Scientist: The target is a lysozyme inhibitor LprI-like N-terminal domain-containing protein from Burkholderiaceae.

Target sequence: MRKLLTIPMLLACLSAHAKDTHTEPRPYSPQYYACLDKAGPTTFYDQSADSNCDAEEVKFQKKRINAAYGKLVKLWKDNPQTVAQFNVAQKAWVQWRDSTYALLQEAGGTNGQVVYLVSSDFLLRSLVDQANLLETLVASNGGG

Starting minibinder: SESFEKASEKVRAELEEIAKENPDLKDEAEEALKKLKDVEKDPGKNFFLLAQLVLTVLIKVPI

In silico complex, binder last:
């Protein structure tokens, strides 16, 4: 089943249960939404082998994170204490992300579509948020 | 038209490519390929599990 038929229900439920202080209307890349439009509401695995939109977005956001990481290490090359602290934070973030993703897959409920949507939304959002944070750090440290 | 079999073959190809390109993830990819066989035994219920198998391994790929 495609995410589109259940995403509005899930998003509405999630929005109703949380304060709206960190909600972004379209947090993912423009190509992700273009991919979803091309795939249609329920055709992700039913009609096309062209792409897994979620997998492509994961790859894209990882590239953003890695590029920003490399820029920060270069910008901080003369401050090895800052680089060491940064690497500790990045490792902790990876461990948290992977552990939480595994938890959501195991304990996300009895409905496979809901489990997939909840876990994939977490995965994509965690990557986007980290990419945005690191790019903000690049900009605030005179990079860009 | 698209079918579960076509989607399952694409997932298999993606997992095999990840294993080939990432030797350190070979065991994870092989475990996902074993789970794929289980998913294939009950195809009408498990389309979203196909996508999940890919994401579970892909998250671990370094770039």
């Amino acid at each position: 089943m495609r995410k589109l038929l259940t995403i509005p229900m899930l998003l509405a439920c999630l929005s109703a249960h949380a304060k709206d202080t960190h909600t972004e209307p379209r947090p993912y890349s423009p190509q992700y939404y273009a991919c979803l439009d091309k795939a249609g509401p329920t055709t992700f695995y039913d009609q096309s082998a062209d792409s897994n939109c979620d997998a492509e977005e994961v790859k894209f956001q990882k590239k953003r994170i890695n590029a920003a990481y490399g820029k920060l290490v270069k910008l901080w090359k003369d401050n090895p204490q800052t680089v060491a602290q940064f690497n500790v934070a990045q490792k902790a973030w990876v461990q948290w992300r992977d552990s939480t993703y595994a938890l959501l897959q195991e304990a996300g409920g009895t409905n496979g579509q809901v489990v997939y949507l909840v876990s994939s939304d977490f995965l994509l959002r965690s990557l986007v948020d980290q990419a945005n944070l690191l790019e903000t750090l690049v900009a605030s440290n005179g990079g860009g | 038209s698209e079918s579960f079999e076509k989607a399952s073959e694409k997932v298999r190809a993606e997992l095999e490519e990840i294993a080939k390109e990432n030797p350190d993830l070979k065991d994870e990819a092989e475990e996902a390929l074993k789970k794929l066989k289980d998913v294939e035994k009950d195809p009408g219920k498990n389309f979203f599990l196909l996508a999940q198998l890919v994401l579970t391994v892909l998250i671990k790929v370094p770039i």

Colleague: All structures and outcomes here are computed, with no experiment to confirm them.

Scientist: The first candidate makes K6->Y and K60->D in the binder. K6 has no lasting target contact, and K60 grazes the target's K62. Is the association less stable?

Colleague: Yes, it is predicted to be less stable. No reliable pose emerges, and neither change can be blamed individually.

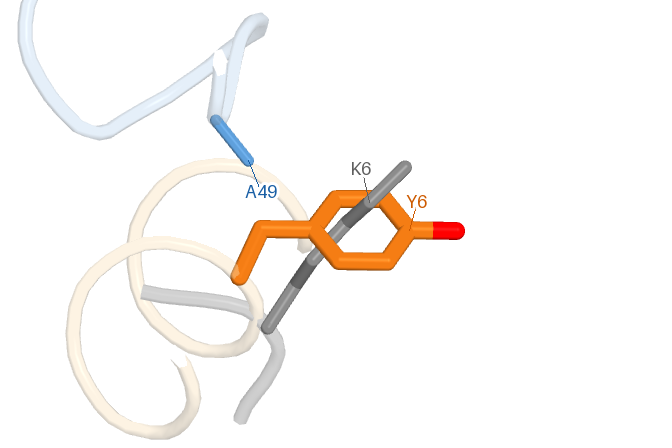
K6->Y near the target's A49, with the old side chain gray, the new one orange and target residues blue. Throughout, dashed lines are the polar contacts of just the one model drawn; the text goes by what most predictions agree on, which may be fewer bonds.

Scientist: Binder loop residue N46 also lacks a steady contact. How does N46->K rank against the starting design?

Colleague: Below it in predicted binding. The pose is uncertain, and the contacts offer no explanation.

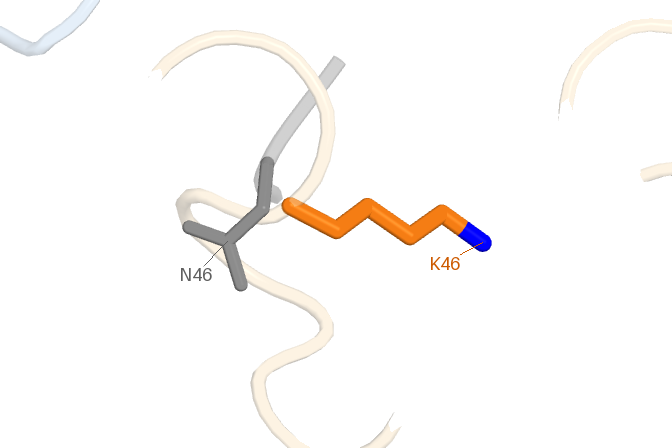
N46->K, with no target residue near enough to draw.

Scientist: In binder helix 1, E14 forms a salt bridge with the target's K59; in helix 3, Q52 rests against the target's Q105. Do E14->D and Q52->N together reinforce the interaction?

Colleague: Yes, greatly, in the prediction, and this becomes the working design. D14 keeps the bridge, though near the target's like-charged E56. Binder N52 hydrogen-bonds to Q105 and packs against Y116, while binder T56 loses its bond to Q105. The binder's K10 gains a bridge to target E56 but nears K59, and its L55 reaches target S120. Shorter side chains may let the surfaces fit closer, though this pair cannot apportion the credit.

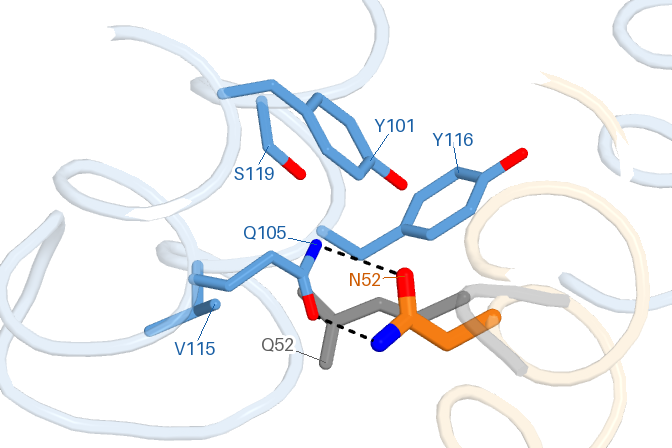
Q52->N among the target's Y101, Q105 and Y116.

Scientist: V54, in binder helix 3, touches the target's A55. Does V54->L favour complex formation?

Colleague: Formation is predicted to be favoured, so L54 stays. It still touches A55; leucine may fill the space better or suit the helix more than valine.

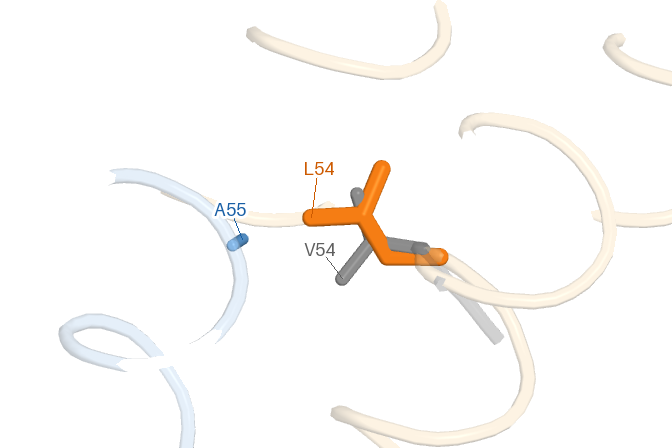
V54->L beside the target's A55.

Scientist: F48, on the same helix, lies against the target's G112, Q113 and Y116. Does F48->W cost any binding?

Colleague: No, predicted binding improves, and W48 joins the working design. The partners are unchanged, but the larger ring probably covers more of the surface left open by glycine.

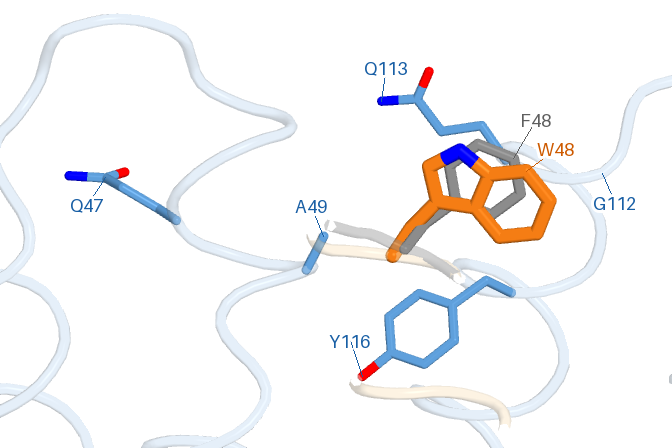
F48->W with the target's G112, Q113 and Y116.

Scientist: V11, in binder helix 1, has no consistent target contact. Does V11->E destabilize the association?

Colleague: Yes, the modelled association is much less stable. E11 only brushes target S51 and N52. Binder A7 and W48 pick up target S48 and Q47 respectively, but L55 loses target D54. A charge here may disturb how the binder's helices pack.

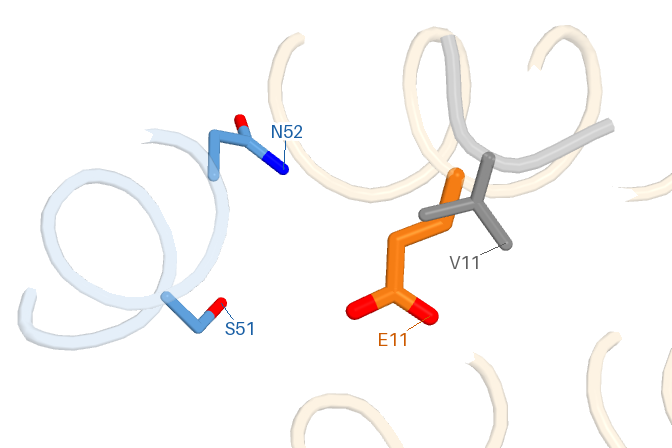
V11->E near the target's S51 and N52.

Scientist: Binder N52 bonds to the target's Q105 and touches Y116. Where does reverting it, N52->Q, rank?

Colleague: Far below the working design in predicted binding, with no dependable pose. This isolates asparagine's value: glutamine offers the same amide, but its extra carbon probably misplaces it.

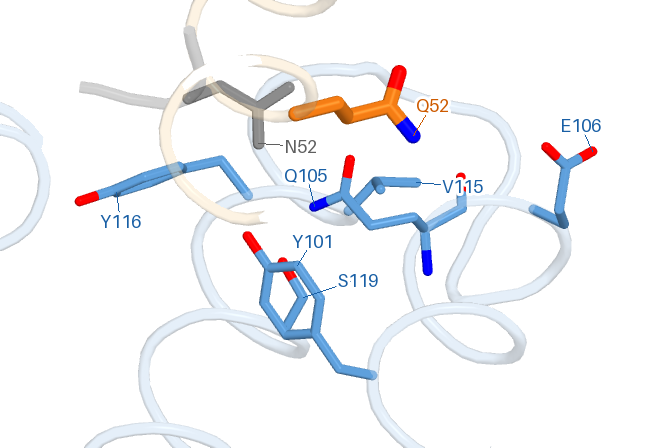
N52->Q among the target's Q105, Y116 and S119.

Scientist: In binder helix 3, F47 now touches the target's A49, while L50 has no stable contact. Do F47->Y and L50->A reinforce the interaction?

Colleague: No, it is expected to stay about the same, so neither is kept. Y47 hydrogen-bonds to target N52, A50 stays out of contact, and binder L55 loses target D54. The new bond may merely offset small losses.

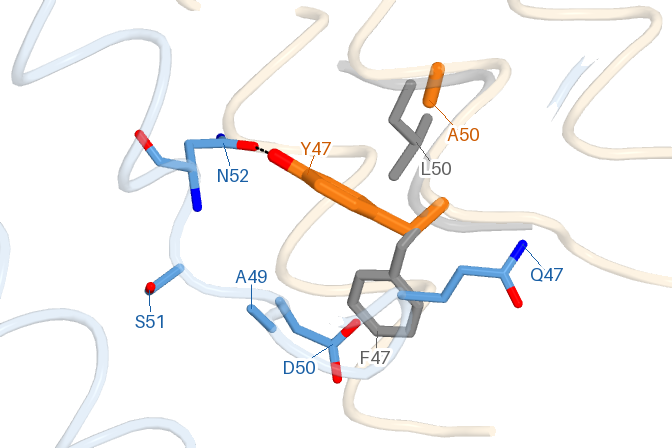
F47->Y and L50->A near the target's A49 and N52.

Scientist: Binder I59, late in helix 3, packs against the target's Y101 and L123, with backbone hydrogen bonds to K62 and R97. Is complex formation favoured by I59->G?

Colleague: It is strongly disfavoured in the prediction, and no trustworthy pose appears. Glycine presumably empties a hydrophobic pocket and loosens the backbone making those bonds.

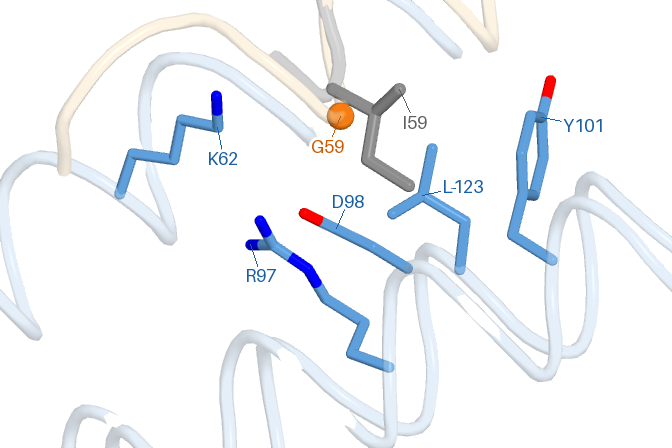
I59->G amid the target's K62, R97, Y101 and L123.

Scientist: Binder W48 covers the target's G112, Q113 and Y116, and binder A51 also meets Y116. Is there a cost to W48->S with A51->I?

Colleague: Yes, a large predicted loss of binding. S48 keeps Q113 and Y116 but gives up G112. I51 adds target S51 and N52, while binder L55 loses target D54. Lost ring coverage, crowding by isoleucine, or both could be responsible.

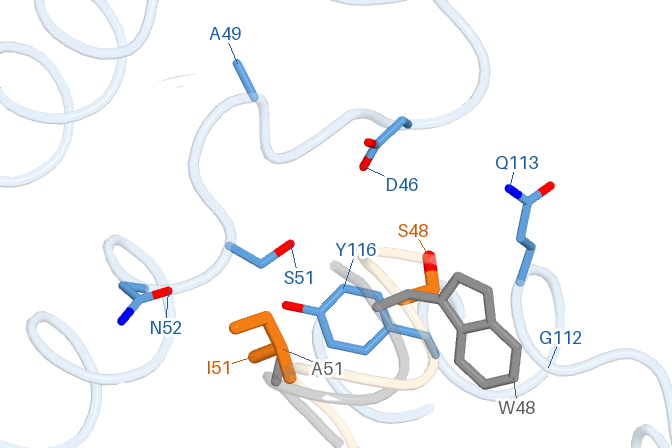
W48->S and A51->I with the target's S51, N52, G112, Q113 and Y116.

Scientist: Binder L50 makes no regular contact, whereas the terminal I63 nestles against the target's K62, I65, N66 and W93. Do L50->Y and I63->N make the association less stable?

Colleague: Yes, far less stable by prediction, without a credible pose. Asparagine seems poorly suited to that largely hydrophobic patch, although tyrosine could contribute too.

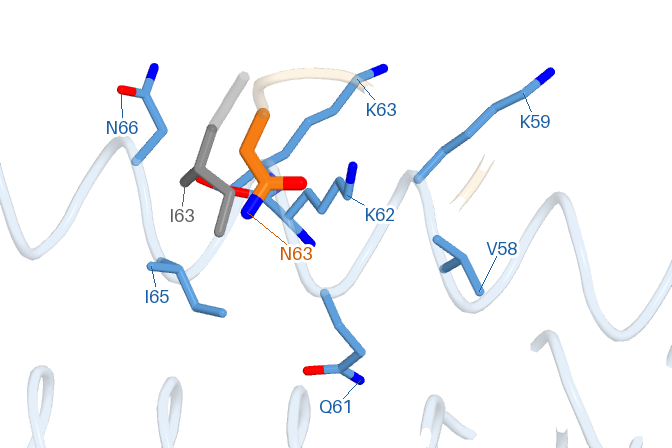
I63->N near the target's K62, I65 and N66.

Scientist: T56, in binder helix 3, leans on the target's Y101. How does T56->N rank?

Colleague: Roughly level in predicted binding, so T56 remains. N56 hydrogen-bonds to Y101 and Q105, but those bonds may only compensate for lost packing and displaced water.

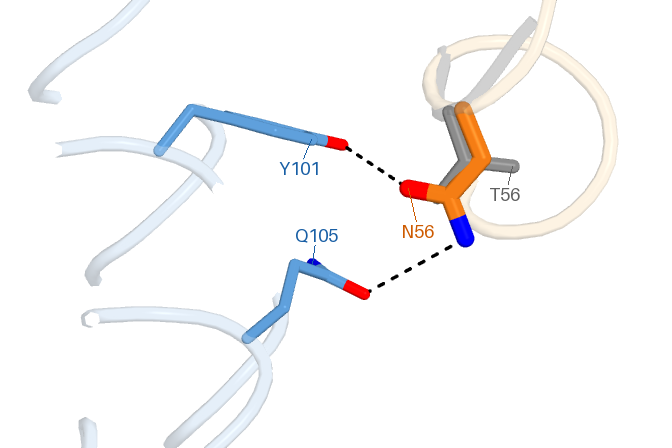
T56->N beside the target's Y101 and Q105.

Scientist: Binder D14 pairs with the target's K59 but sits near its E56. Does D14->A reinforce the interaction?

Colleague: No, it is predicted to undermine it severely, leaving the pose unresolved. Alanine removes both attraction and repulsion, which suggests the salt bridge matters more.

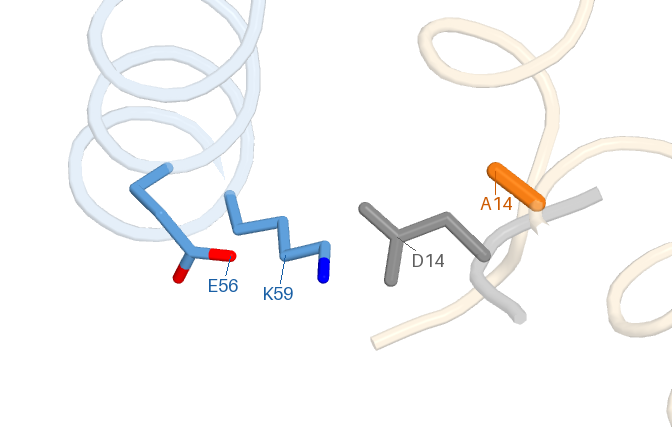
D14->A by the target's E56 and K59.

Scientist: Binder L55 sits mid-helix against the target's D54, A55, Y116 and S120, and binder I59 against Y101 and L123. Do L55->F and I59->L favour complex formation?

Colleague: The prediction heavily disfavours it and settles on no convincing pose. The ring may be too bulky, or leucine's branching may fit badly; the two effects cannot be separated.

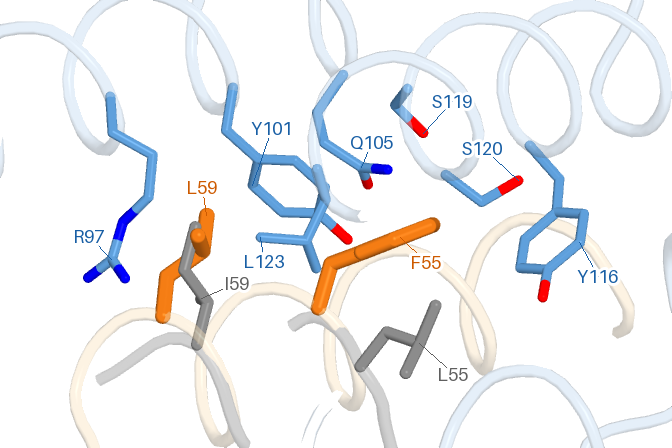
L55->F and I59->L among the target's Y101, Y116, S120 and L123.

Scientist: Binder T56 touches the target's Y101, and I63 occupies the patch around its I65 and W93. Do T56->E and I63->V cost binding?

Colleague: Yes, predicted binding falls sharply, and the pose is unreliable. Valine may underfill the patch, or glutamate may be unwelcome near the target's acidic residues.

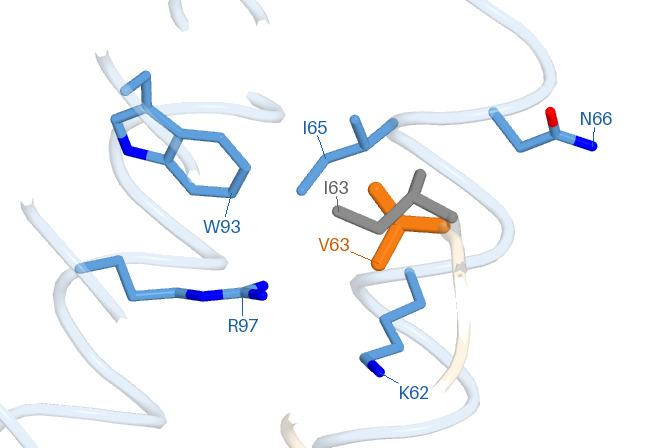
I63->V near the target's K62, I65, N66 and W93.

Scientist: L58, in binder helix 3, packs against the target's A55, V58 and K59, and its backbone bonds to K62. Does L58->N destabilize the association?

Colleague: Yes, considerably, according to the prediction, which yields no clear pose. An amide is probably a poor partner for alanine, valine and lysine's hydrocarbon stem.

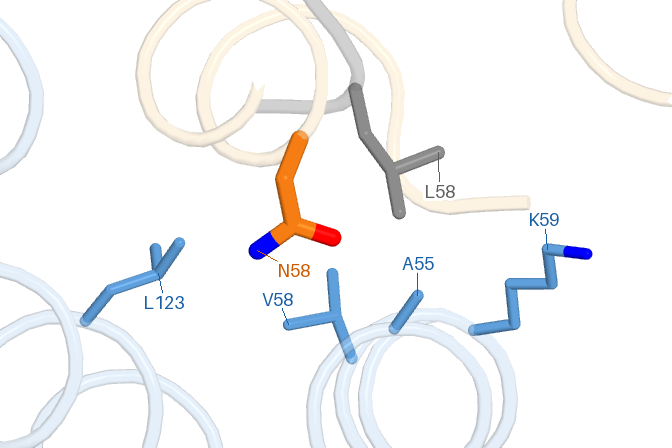
L58->N facing the target's A55, V58 and K59.

Scientist: Back at binder I59, against the target's Y101 and L123, where does I59->V rank?

Colleague: Far below the working design for predicted binding, again with an uncertain pose. Valine is just one carbon smaller, so the pocket seems to need isoleucine's full reach.

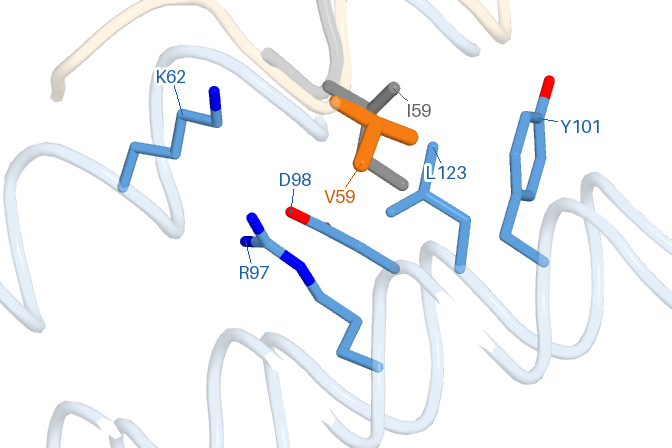
I59->V amid the target's R97, Y101 and L123.

Scientist: Binder F47 rests on the target's A49. Does F47->A reinforce the interaction?

Colleague: No, predicted binding barely moves, and F47 stays. Alanine still touches A49, suggesting that the ring adds little.

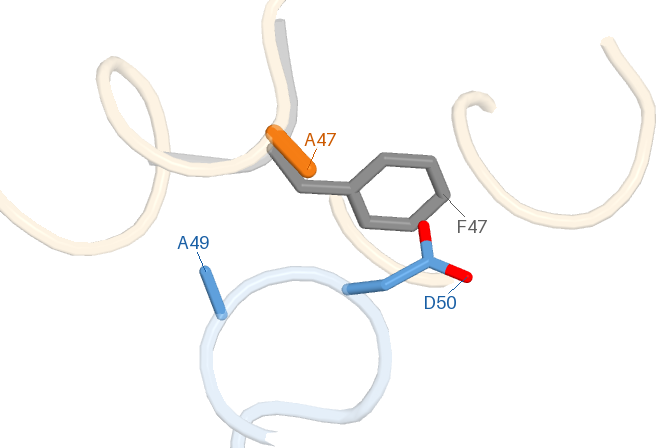
F47->A near the target's A49 and D50.

Scientist: Which design is best overall?

Colleague: The one carrying E14->D, F48->W, Q52->N and V54->L. Its predicted binding is far better than the starting design's, and its interface is modelled with confidence.

Final sequence: SESFEKASEKVRADLEEIAKENPDLKDEAEEALKKLKDVEKDPGKNFWLLANLLLTVLIKVPI

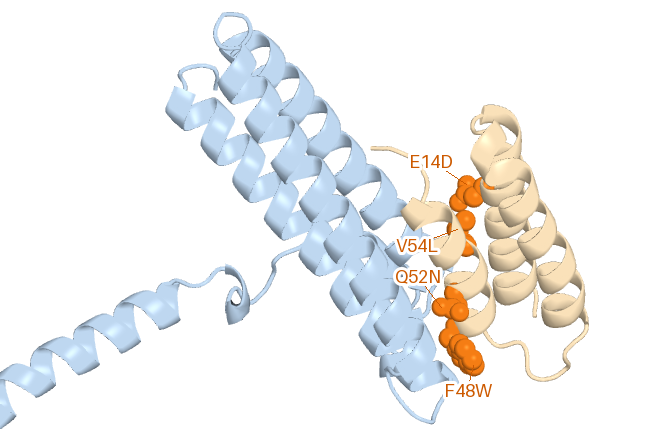
The final complex, with the target pale blue, the binder pale orange and the changed side chains as orange spheres.

Scientist: So what does this target want from a binder?

Colleague: The predictions favour a closely fitted hydrophobic face on helix 3: tryptophan at 48 over the target's G112 and Y116, leucines at 54 and 58 by its A55, and isoleucine at 59 against its Y101 and L123. Binder A51, L55 and I63 also look worth keeping, though they were only changed in pairs. The favoured polar anchors are a short amide at binder position 52 for the target's Q105, and an acid at 14 for its K59.

Binder position 47 tolerates alanine, and 56 tolerates asparagine, but extra hydrogen bonds there bring no predicted gain. The predictions argue against shrinking I59, making L58 polar, lengthening N52 or removing D14's charge, and against putting glutamate at 11 or lysine at 46, even though the original residues at those two positions make no steady target contact.